User: The target is the 30S ribosomal protein S24e from Archaea, and the binder is a nanobody.
Target sequence: MKFTLNSYNSLLHRHDVIAKKNYPSNPGLSVVREDIAKHFDKPIDCVVVVAIRGSFGSSEFVLEARVYDSVENLQSIEPKLKIKKGATNG
Starting nanobody: QVQLQESGGGLVQAGGSLRLSCAVSGISSSSVDMYWYRQAPGKQRELVAIILKNGKTPYADSAKGRFTISRDNTKNTVYLQMDNLKPEDTAVYYCNAEYDFEEYWGQGTQVTVSS

Co-folded model of the target and the binder:
């Protein structure tokens, strides 16, 4: 994995990451999240994959991610989709 | 084609105020997190303030209570209001954003605070 950005954001308690890695096919969010979590020795719950970009005819993918110090830091910053189960109103 | 351009720096006496502007082109400033950094001579560049997409605005301890980051979506511009300036605030101030797997920096604006 080659990093073009790997900087610690002390205000948000996270690493901001842009990296390149070769995959045999489009890896999907789960594979990338696990790869980044393993690289930083962090639980996957501390990792947000922002985007994955491939190029035609290339096995190289560009990855954008955030690696938080803790799940609590992640939850305080990242937006959450709140879904009410059983709700019938709009 | 994303470009960031800072302005509003200058020379000010201690206790004074300045408002820095970061004009954003090529993207909407509200679609990304926007950052202000500063770098004093002989020191490492340091993060000063963030305005997140969700509107939260975390600050460095050195800036809390004195600096305010804000965004004007109609002008596609991010501001850093700096009040009660001190000589230790003397630095080149940079705005920064990450978009579409790239990091963008402005050219910087010099702020000099005289005692």
């Amino acid at each position: 994995m080659k990093f073009t950005l790997n900087s610690y954001n002390s205000l948000l308690h996270r690493h901001d990451v842009i990296a390149k890695k070769n995959y045999p096919s489009n890896p999907g969010l789960s594979v990338v999240r696990e790869d980044i979590a393993k690289h930083f020795d962090k639980p996957i719950d501390c990792v947000v994959v922002v985007a994955i970009r491939g190029s035609f005819g290339s096995s190289e993918f560009v990855l954008e991610a955030r690696v938080y110090d803790s799940v609590e830091n992640l939850q305080s910053i990242e937006p959450k989709l709140k879904i009410k189960k059983g709700a019938t109103n709009g | 084609q994303v470009q960031l351009q800072e302005s509003g720096g200058g020379l000010v006496q201690a206790g004074g105020s300045l408002r820095l502007s970061c004009a954003v082109s090529g993207i909407s400033s509200s679609s990304v997190d926007m950052y202000w950094y500063r770098q004093a001579p002989g020191k490492q560049r340091e993060l000063v303030a963030i305005i997140l997409k969700n509107g939260k605005t975390p600050y460095a301890d050195s800036a809390k209570g004195r600096f305010t980051i804000s965004r004007d979506n109609t002008k596609n511009t991010v501001y850093l209001q700096m009040d009660n300036l001190k000589p230790e605030d003397t630095a080149v101030y940079y705005c920064n954003a990450e978009y579409d797997f790239e990091e963008y920096w402005g050219q910087g604006t010099q702020v000099t605070v005289s005692s």
Every structure discussed here, and every gain, loss or tie in binding, is a computational estimate, not a measurement.
Counting straight along the nanobody chain, E98 sits in CDR3. The starting design has no reliable modelled pose, so E98's contacts can't be stated. Would you keep the E98I variant or drop it?

Reply: Keep it; predicted binding improves by a large margin. I98 now packs against the target's L5 and D16. A likely reason is that a nonpolar side chain suits L5 better than a charged one does. I98 becomes part of the template.

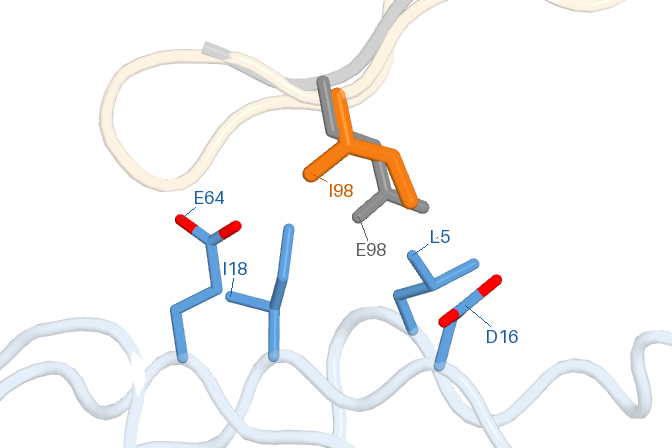
E98I in close-up, with the old side chain gray, the new one orange and the target's L5, D16, I18 and E64 blue. The close-ups each come from a single predicted structure, whose polar contacts are dashed; a bond that most other predictions lack is treated as absent in the text.

User: Now the same position again. In the template, the binder's I98 packs on the target's L5 and D16. Would the I98Y variant hurt the binder's grip on the target?

Reply: Yes, it is predicted to weaken binding, so I98 stays. Y98 still packs on L5 but no longer on D16, and the binder's E103 loses its own packing on L5. The bulkier, more polar tyrosine probably suits this spot less well than compact isoleucine.

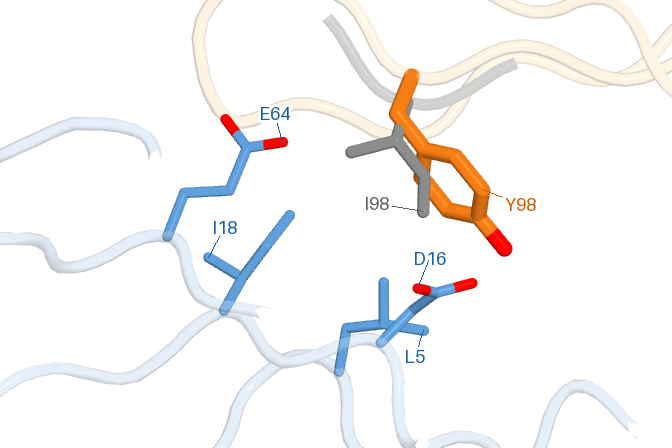
I98Y in close-up, with the target's L5, D16, I18 and E64.

User: Next, three replacements together: Y35R in CDR1, I50R in CDR2 and F101Y in CDR3. In the template, Y35 hydrogen-bonds to the target's R14, I50 packs on L11 and L12, and F101 covers A51, I52, R53, V62, L63 and E64. Claim: this variant and the template bind the target about equally. True or false?

Reply: False; the variant is predicted to bind far worse, and the template is unchanged. It has no dependable modelled pose, so there are no new contacts to read. Two added arginines would put positive charge near R14 and beside two leucines, a plausible problem, but the three replacements can't be separated here.

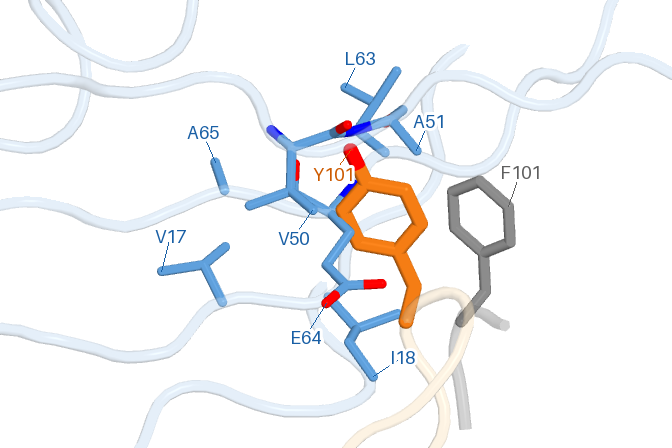
F101Y from the triple variant, laid onto the earlier design's pose, with the target's V17, I18, V50, A51, L63, E64 and A65.

User: S28 is in CDR1 and makes no steady contact with the target. Tell me if S28I compromises binding.

Reply: No, predicted binding is intact, at about the template's level, and S28 stays. I28 finds no steady contact either. A greasier side chain probably changes little where it has no target surface to meet.

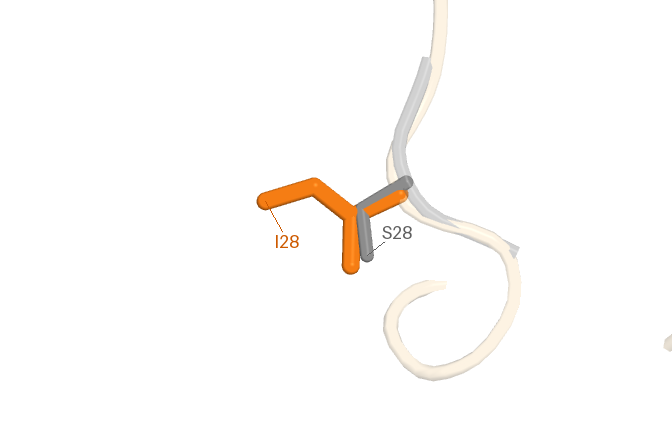
S28I in close-up, with no target residue near enough to be drawn.

User: Back to CDR1's Y35, which hydrogen-bonds to the target's R14. Phenylalanine would remove the hydroxyl. Would you keep the Y35F variant or drop it?

Reply: Keep it; binding is predicted to improve, and F35 joins I98 in the template. The contacts don't explain why. F35 has only light contact with N9, L12 and R14, and a salt bridge between the binder's D100 and the target's R53 disappears as well.

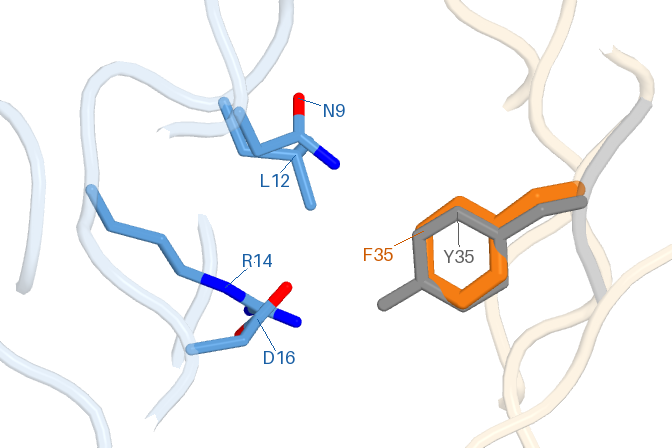
Y35F in close-up, with the target's N9, L12, R14 and D16.

User: S29, also in CDR1, has no steady target contact. Would the S29A variant hurt the binder's grip on the target?

Reply: No, binding should hold steady by prediction, and S29 stays in the template. A29 makes no steady contact either, so trimming a small side chain here probably costs nothing.

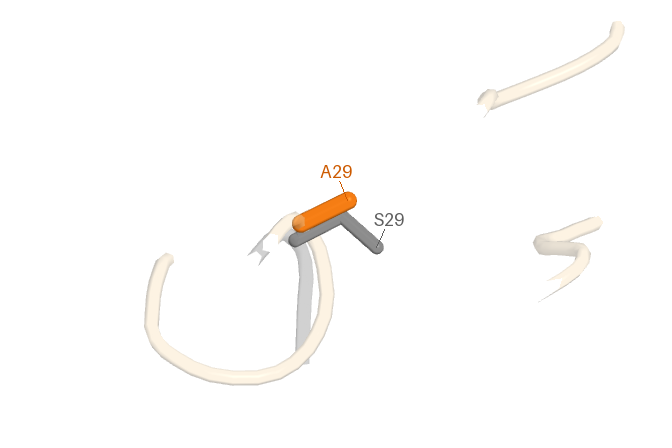
S29A in close-up, with no target residue near enough to be drawn.

User: Another trio: F35Y in CDR1, with D100L and E103P in CDR3. In the template, F35 lightly touches N9, L12 and R14, D100 lightly touches R53 and E64, and E103 packs on L5. Claim: this variant and the template bind the target about equally. True or false?

Reply: False; the variant is predicted to bind far worse, so all three template residues remain. Y35 lightly meets N9, R14 and D16, L100 keeps only a slight contact with R53, and P103 trades L5 for a faint touch on I18. Losing the packing on L5 may contribute, but the trio doesn't show which replacement does the damage.

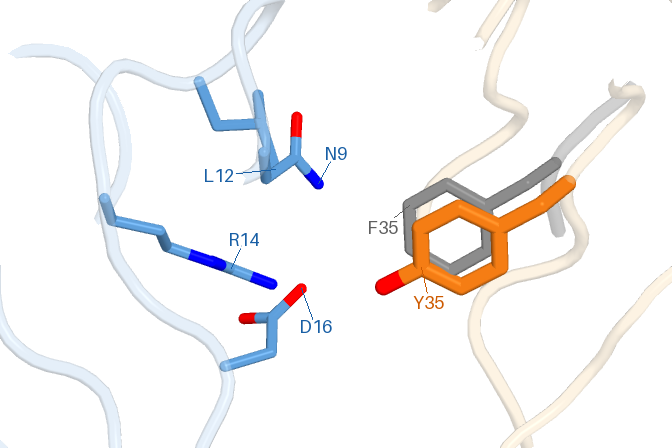
F35Y from the triple variant, with the target's N9, L12, R14 and D16.

User: In CDR2, K53 lies close to the target's R66, and both are positively charged. Tell me if K53S compromises binding.

Reply: No, binding is predicted to stay about the same, and K53 stays. S53 makes no steady contact. Removing the like charge brings no visible gain, so any repulsion from R66 is probably minor.

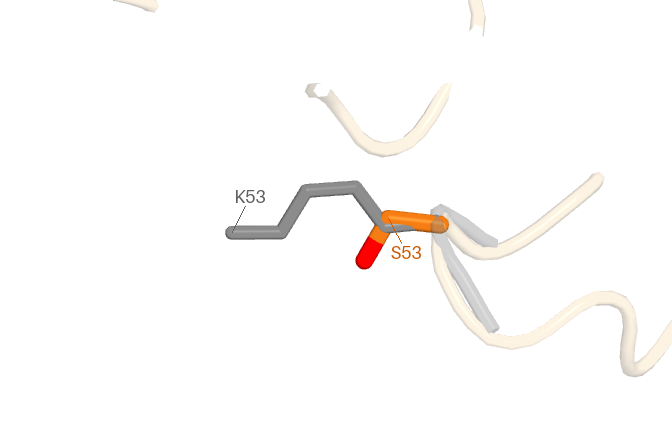
K53S in close-up, with no target residue near enough to be drawn.

User: I98 packs on L5 and D16, and D16 is acidic. Arginine could pair with it. Would you keep the I98R variant or drop it?

Reply: Drop it; predicted binding suffers badly. R98 does form a salt bridge with D16 and still packs on L5, and D100 gains one with R53. But the binder's D33 loses its salt bridges with R14 and R66, and F101 loses its backbone hydrogen bond to E64. Those losses probably outweigh the new charge pairs.

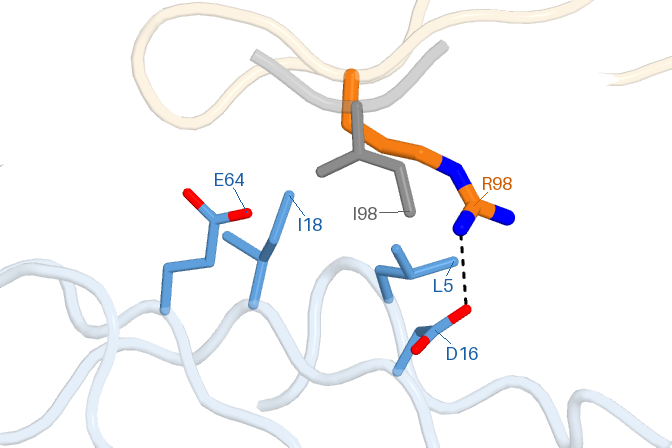
I98R in close-up, with the target's L5, D16, I18 and E64.

User: Y99 is the next residue in CDR3, with no steady target contact. Would the Y99F variant hurt the binder's grip on the target?

Reply: No, predicted binding holds steady, and Y99 stays. F99 also lacks a steady contact, so the hydroxyl probably does little for the interface.

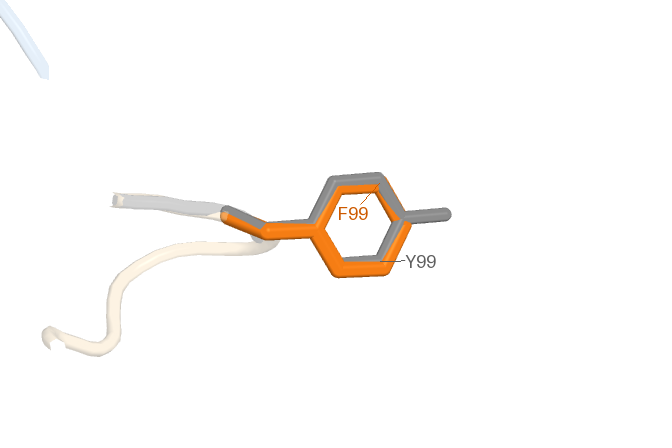
Y99F in close-up, with no target residue near enough to be drawn.

User: Consider F35Y, I98R and E103P together. F35 lightly touches N9, L12 and R14, I98 packs on L5 and D16, and E103 packs on L5. Claim: this variant and the template bind the target about equally. True or false?

Reply: False; the variant is predicted to bind far worse, and the template stands. Y35 hydrogen-bonds to R14, R98 bridges D16 while packing on L5, and P103 only grazes T4 and I18. Elsewhere, D33 loses its bridge to R14, L52 its packing on I77, and F101 its backbone hydrogen bond to E64. I98R alone already brings a large predicted loss, so it probably accounts for much of this one.

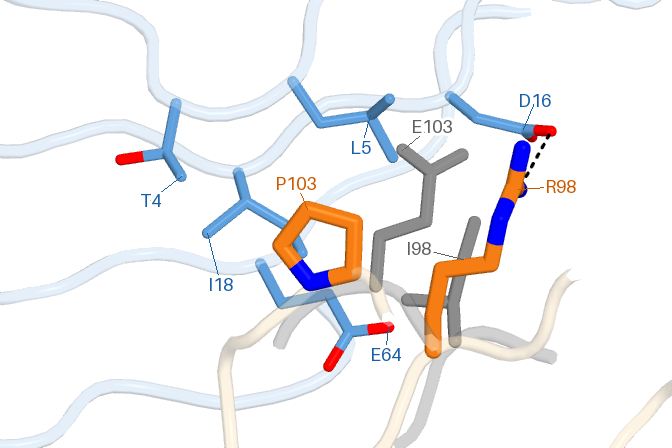
I98R and E103P from the triple variant, with the target's T4, L5, D16, I18 and E64.

User: In CDR2, Y59 makes only light contact with the target's L11. Tell me if Y59R compromises binding.

Reply: Yes, binding is badly compromised by prediction, so Y59 stays. R59 still only brushes L11. Around it, P58 shifts its packing from L11 to L12, A60 packs on L11, and K56 loses its hydrogen bond to the backbone of S76. A charged side chain is probably a poor stand-in for an aromatic one beside a leucine.

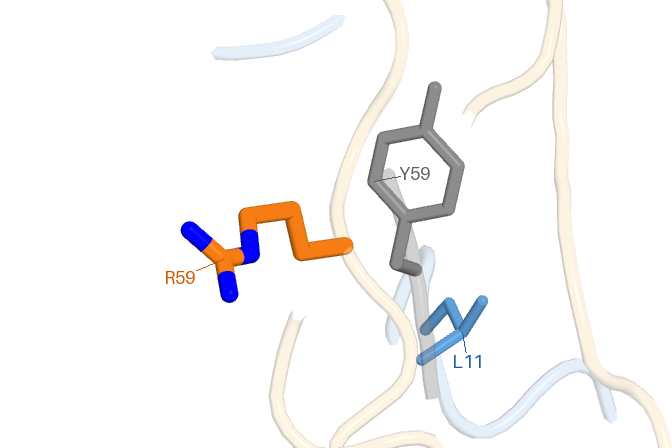
Y59R in close-up, with the target's L11.

User: F101 in CDR3 packs on A51, I52, R53, V62, L63 and E64, and its backbone hydrogen-bonds to E64. Here tyrosine is tried alone. Would you keep the F101Y variant or drop it?

Reply: Drop it; binding is predicted to fall sharply. Y101 keeps most of the packing but loses L63, and the backbone bond to E64 goes too. Its side chain bonds to the backbone of I52 instead, and D100 bridges R53. The added hydroxyl probably fits poorly in a largely nonpolar contact.

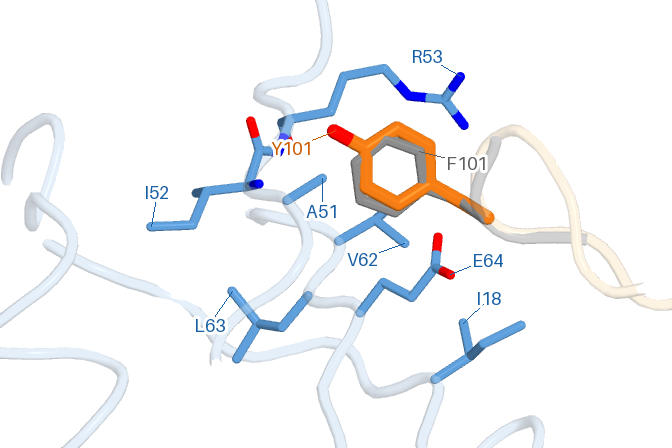
F101Y in close-up, with the target's I18, A51, I52, R53, V62, L63 and E64.

User: E102, its neighbor in CDR3, lightly touches I18. Would the E102N variant hurt the binder's grip on the target?

Reply: No, binding should hold about steady by prediction, and E102 stays. N102 has the same light contact with I18, so the negative charge probably matters little here.

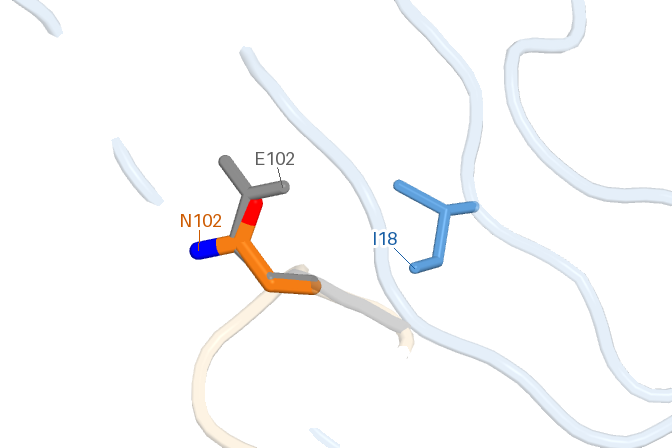
E102N in close-up, with the target's I18.

User: Now Y59T in CDR2 with F101R and E102D in CDR3. Y59 lightly touches L11, F101 has its broad packing and backbone bond to E64, and E102 brushes I18. Claim: this variant and the template bind the target about equally. True or false?

Reply: False; the variant is predicted to bind far worse, and nothing carries forward. No trustworthy pose emerges, so its contacts are unknown. Placing a charge where F101 meets nonpolar residues is a plausible cause, though the three replacements aren't separated.

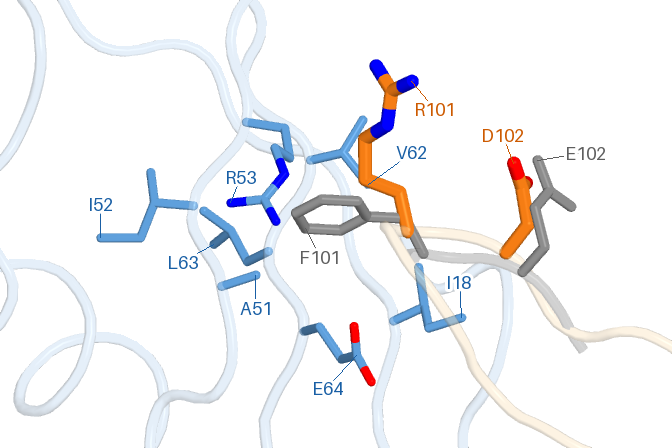
F101R and E102D from the triple variant, with the target's I18, A51, I52, R53, V62, L63 and E64.

User: Try N54S and Y59Q in CDR2 with F101Y in CDR3. N54 lightly touches I77, Y59 lightly touches L11, and F101 is the broad contact already described. Tell me if this combination compromises binding.

Reply: Yes, the predicted loss is large, and the template is kept. The model gives no reliable pose. F101Y alone is already predicted to do serious harm, so it probably contributes here; the shares of N54S and Y59Q remain unknown.

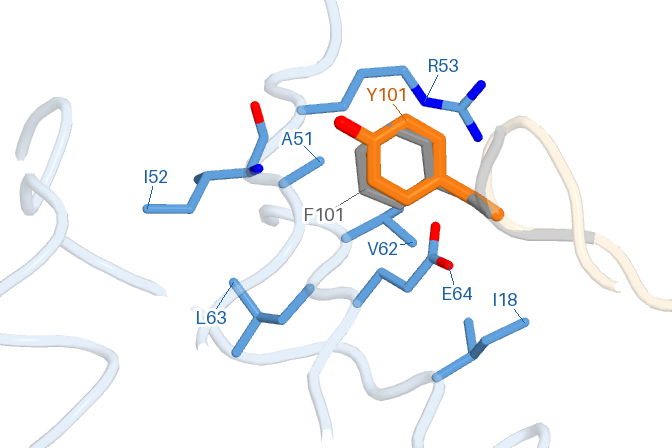
F101Y from the triple variant, with the target's I18, A51, I52, R53, V62, L63 and E64.

User: One more trio: S29A and F35D in CDR1, with K53S in CDR2. S29 has no steady contact, F35 lightly touches N9, L12 and R14, and K53 sits near the like-charged R66. Would you keep this variant or drop it?

Reply: Keep it; binding is predicted to improve, and all three replacements enter the template. D35 hydrogen-bonds to N9, while A29 and S53 make no steady contact and P58 loses its packing on L11. S29A and K53S were each neutral alone, so F35D is the likelier source of the gain, perhaps through its polar match with N9. It isn't tested alone, so that remains an inference.

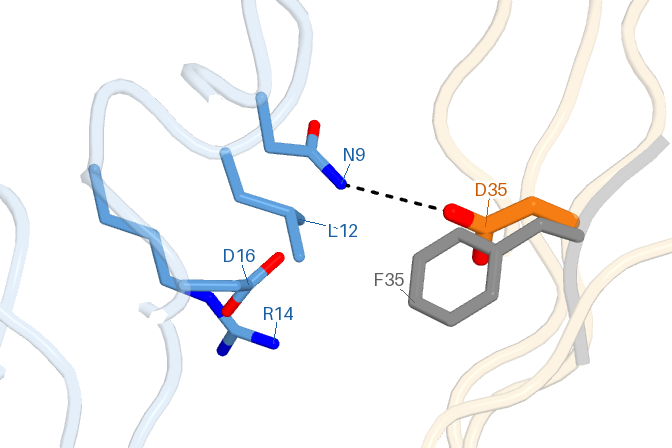
F35D from the triple variant, with the target's N9, L12, R14 and D16.

User: Which design is the overall best, then?

Reply: This last one, with E98I, Y35D, S29A and K53S relative to the start. It is predicted to bind far better than the starting nanobody, with a confident modelled interface.
Final nanobody: QVQLQESGGGLVQAGGSLRLSCAVSGISASSVDMDWYRQAPGKQRELVAIILSNGKTPYADSAKGRFTISRDNTKNTVYLQMDNLKPEDTAVYYCNAIYDFEEYWGQGTQVTVSS

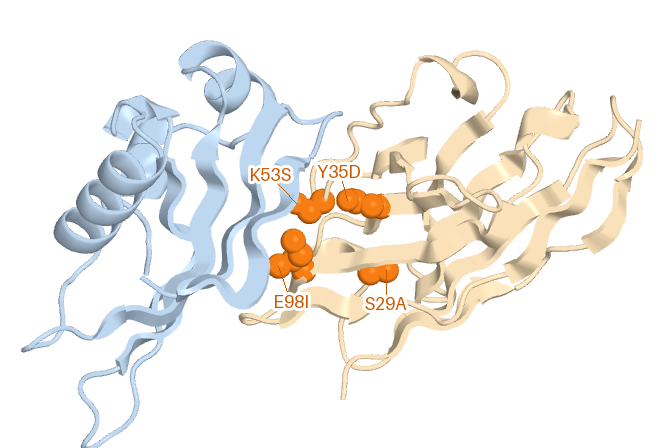
The whole final complex, with the target pale blue, the binder pale orange and the side chains that differ from the start shown as orange spheres.

User: What does this target want from a binder?

Reply: The predictions favor two nonpolar anchors in CDR3. Position 98 wants a compact nonpolar side chain against L5 and D16: isoleucine outranks glutamate, tyrosine and arginine, even though arginine pairs with D16. Position 101 wants phenylalanine over A51, I52, V62 and L63; tyrosine alone is costly, and arginine appears only in a failed combination.

User: And the other loops?

Reply: In CDR1, position 35 favors phenylalanine over tyrosine, and probably aspartate over both, while D33 supplies an acid for R14. In CDR2, I50 and L52 offer nonpolar packing to L11, L12 and I77, helped by L47 from the framework, and K56 bonds to the backbone of S76. Y59 is best left aromatic: arginine is predicted to do great harm, while threonine and glutamine are seen only in failed mixtures. E103 packs on L5, and proline there appears only in failed mixtures too. D33, L47, L52 and K56 are never varied, so their importance is read from contacts alone.

The main things to avoid are charge at 98 or 59 and even a single added hydroxyl at 101. Changes at 28, 29, 53 and 99, or asparagine at 102, are predicted to matter little.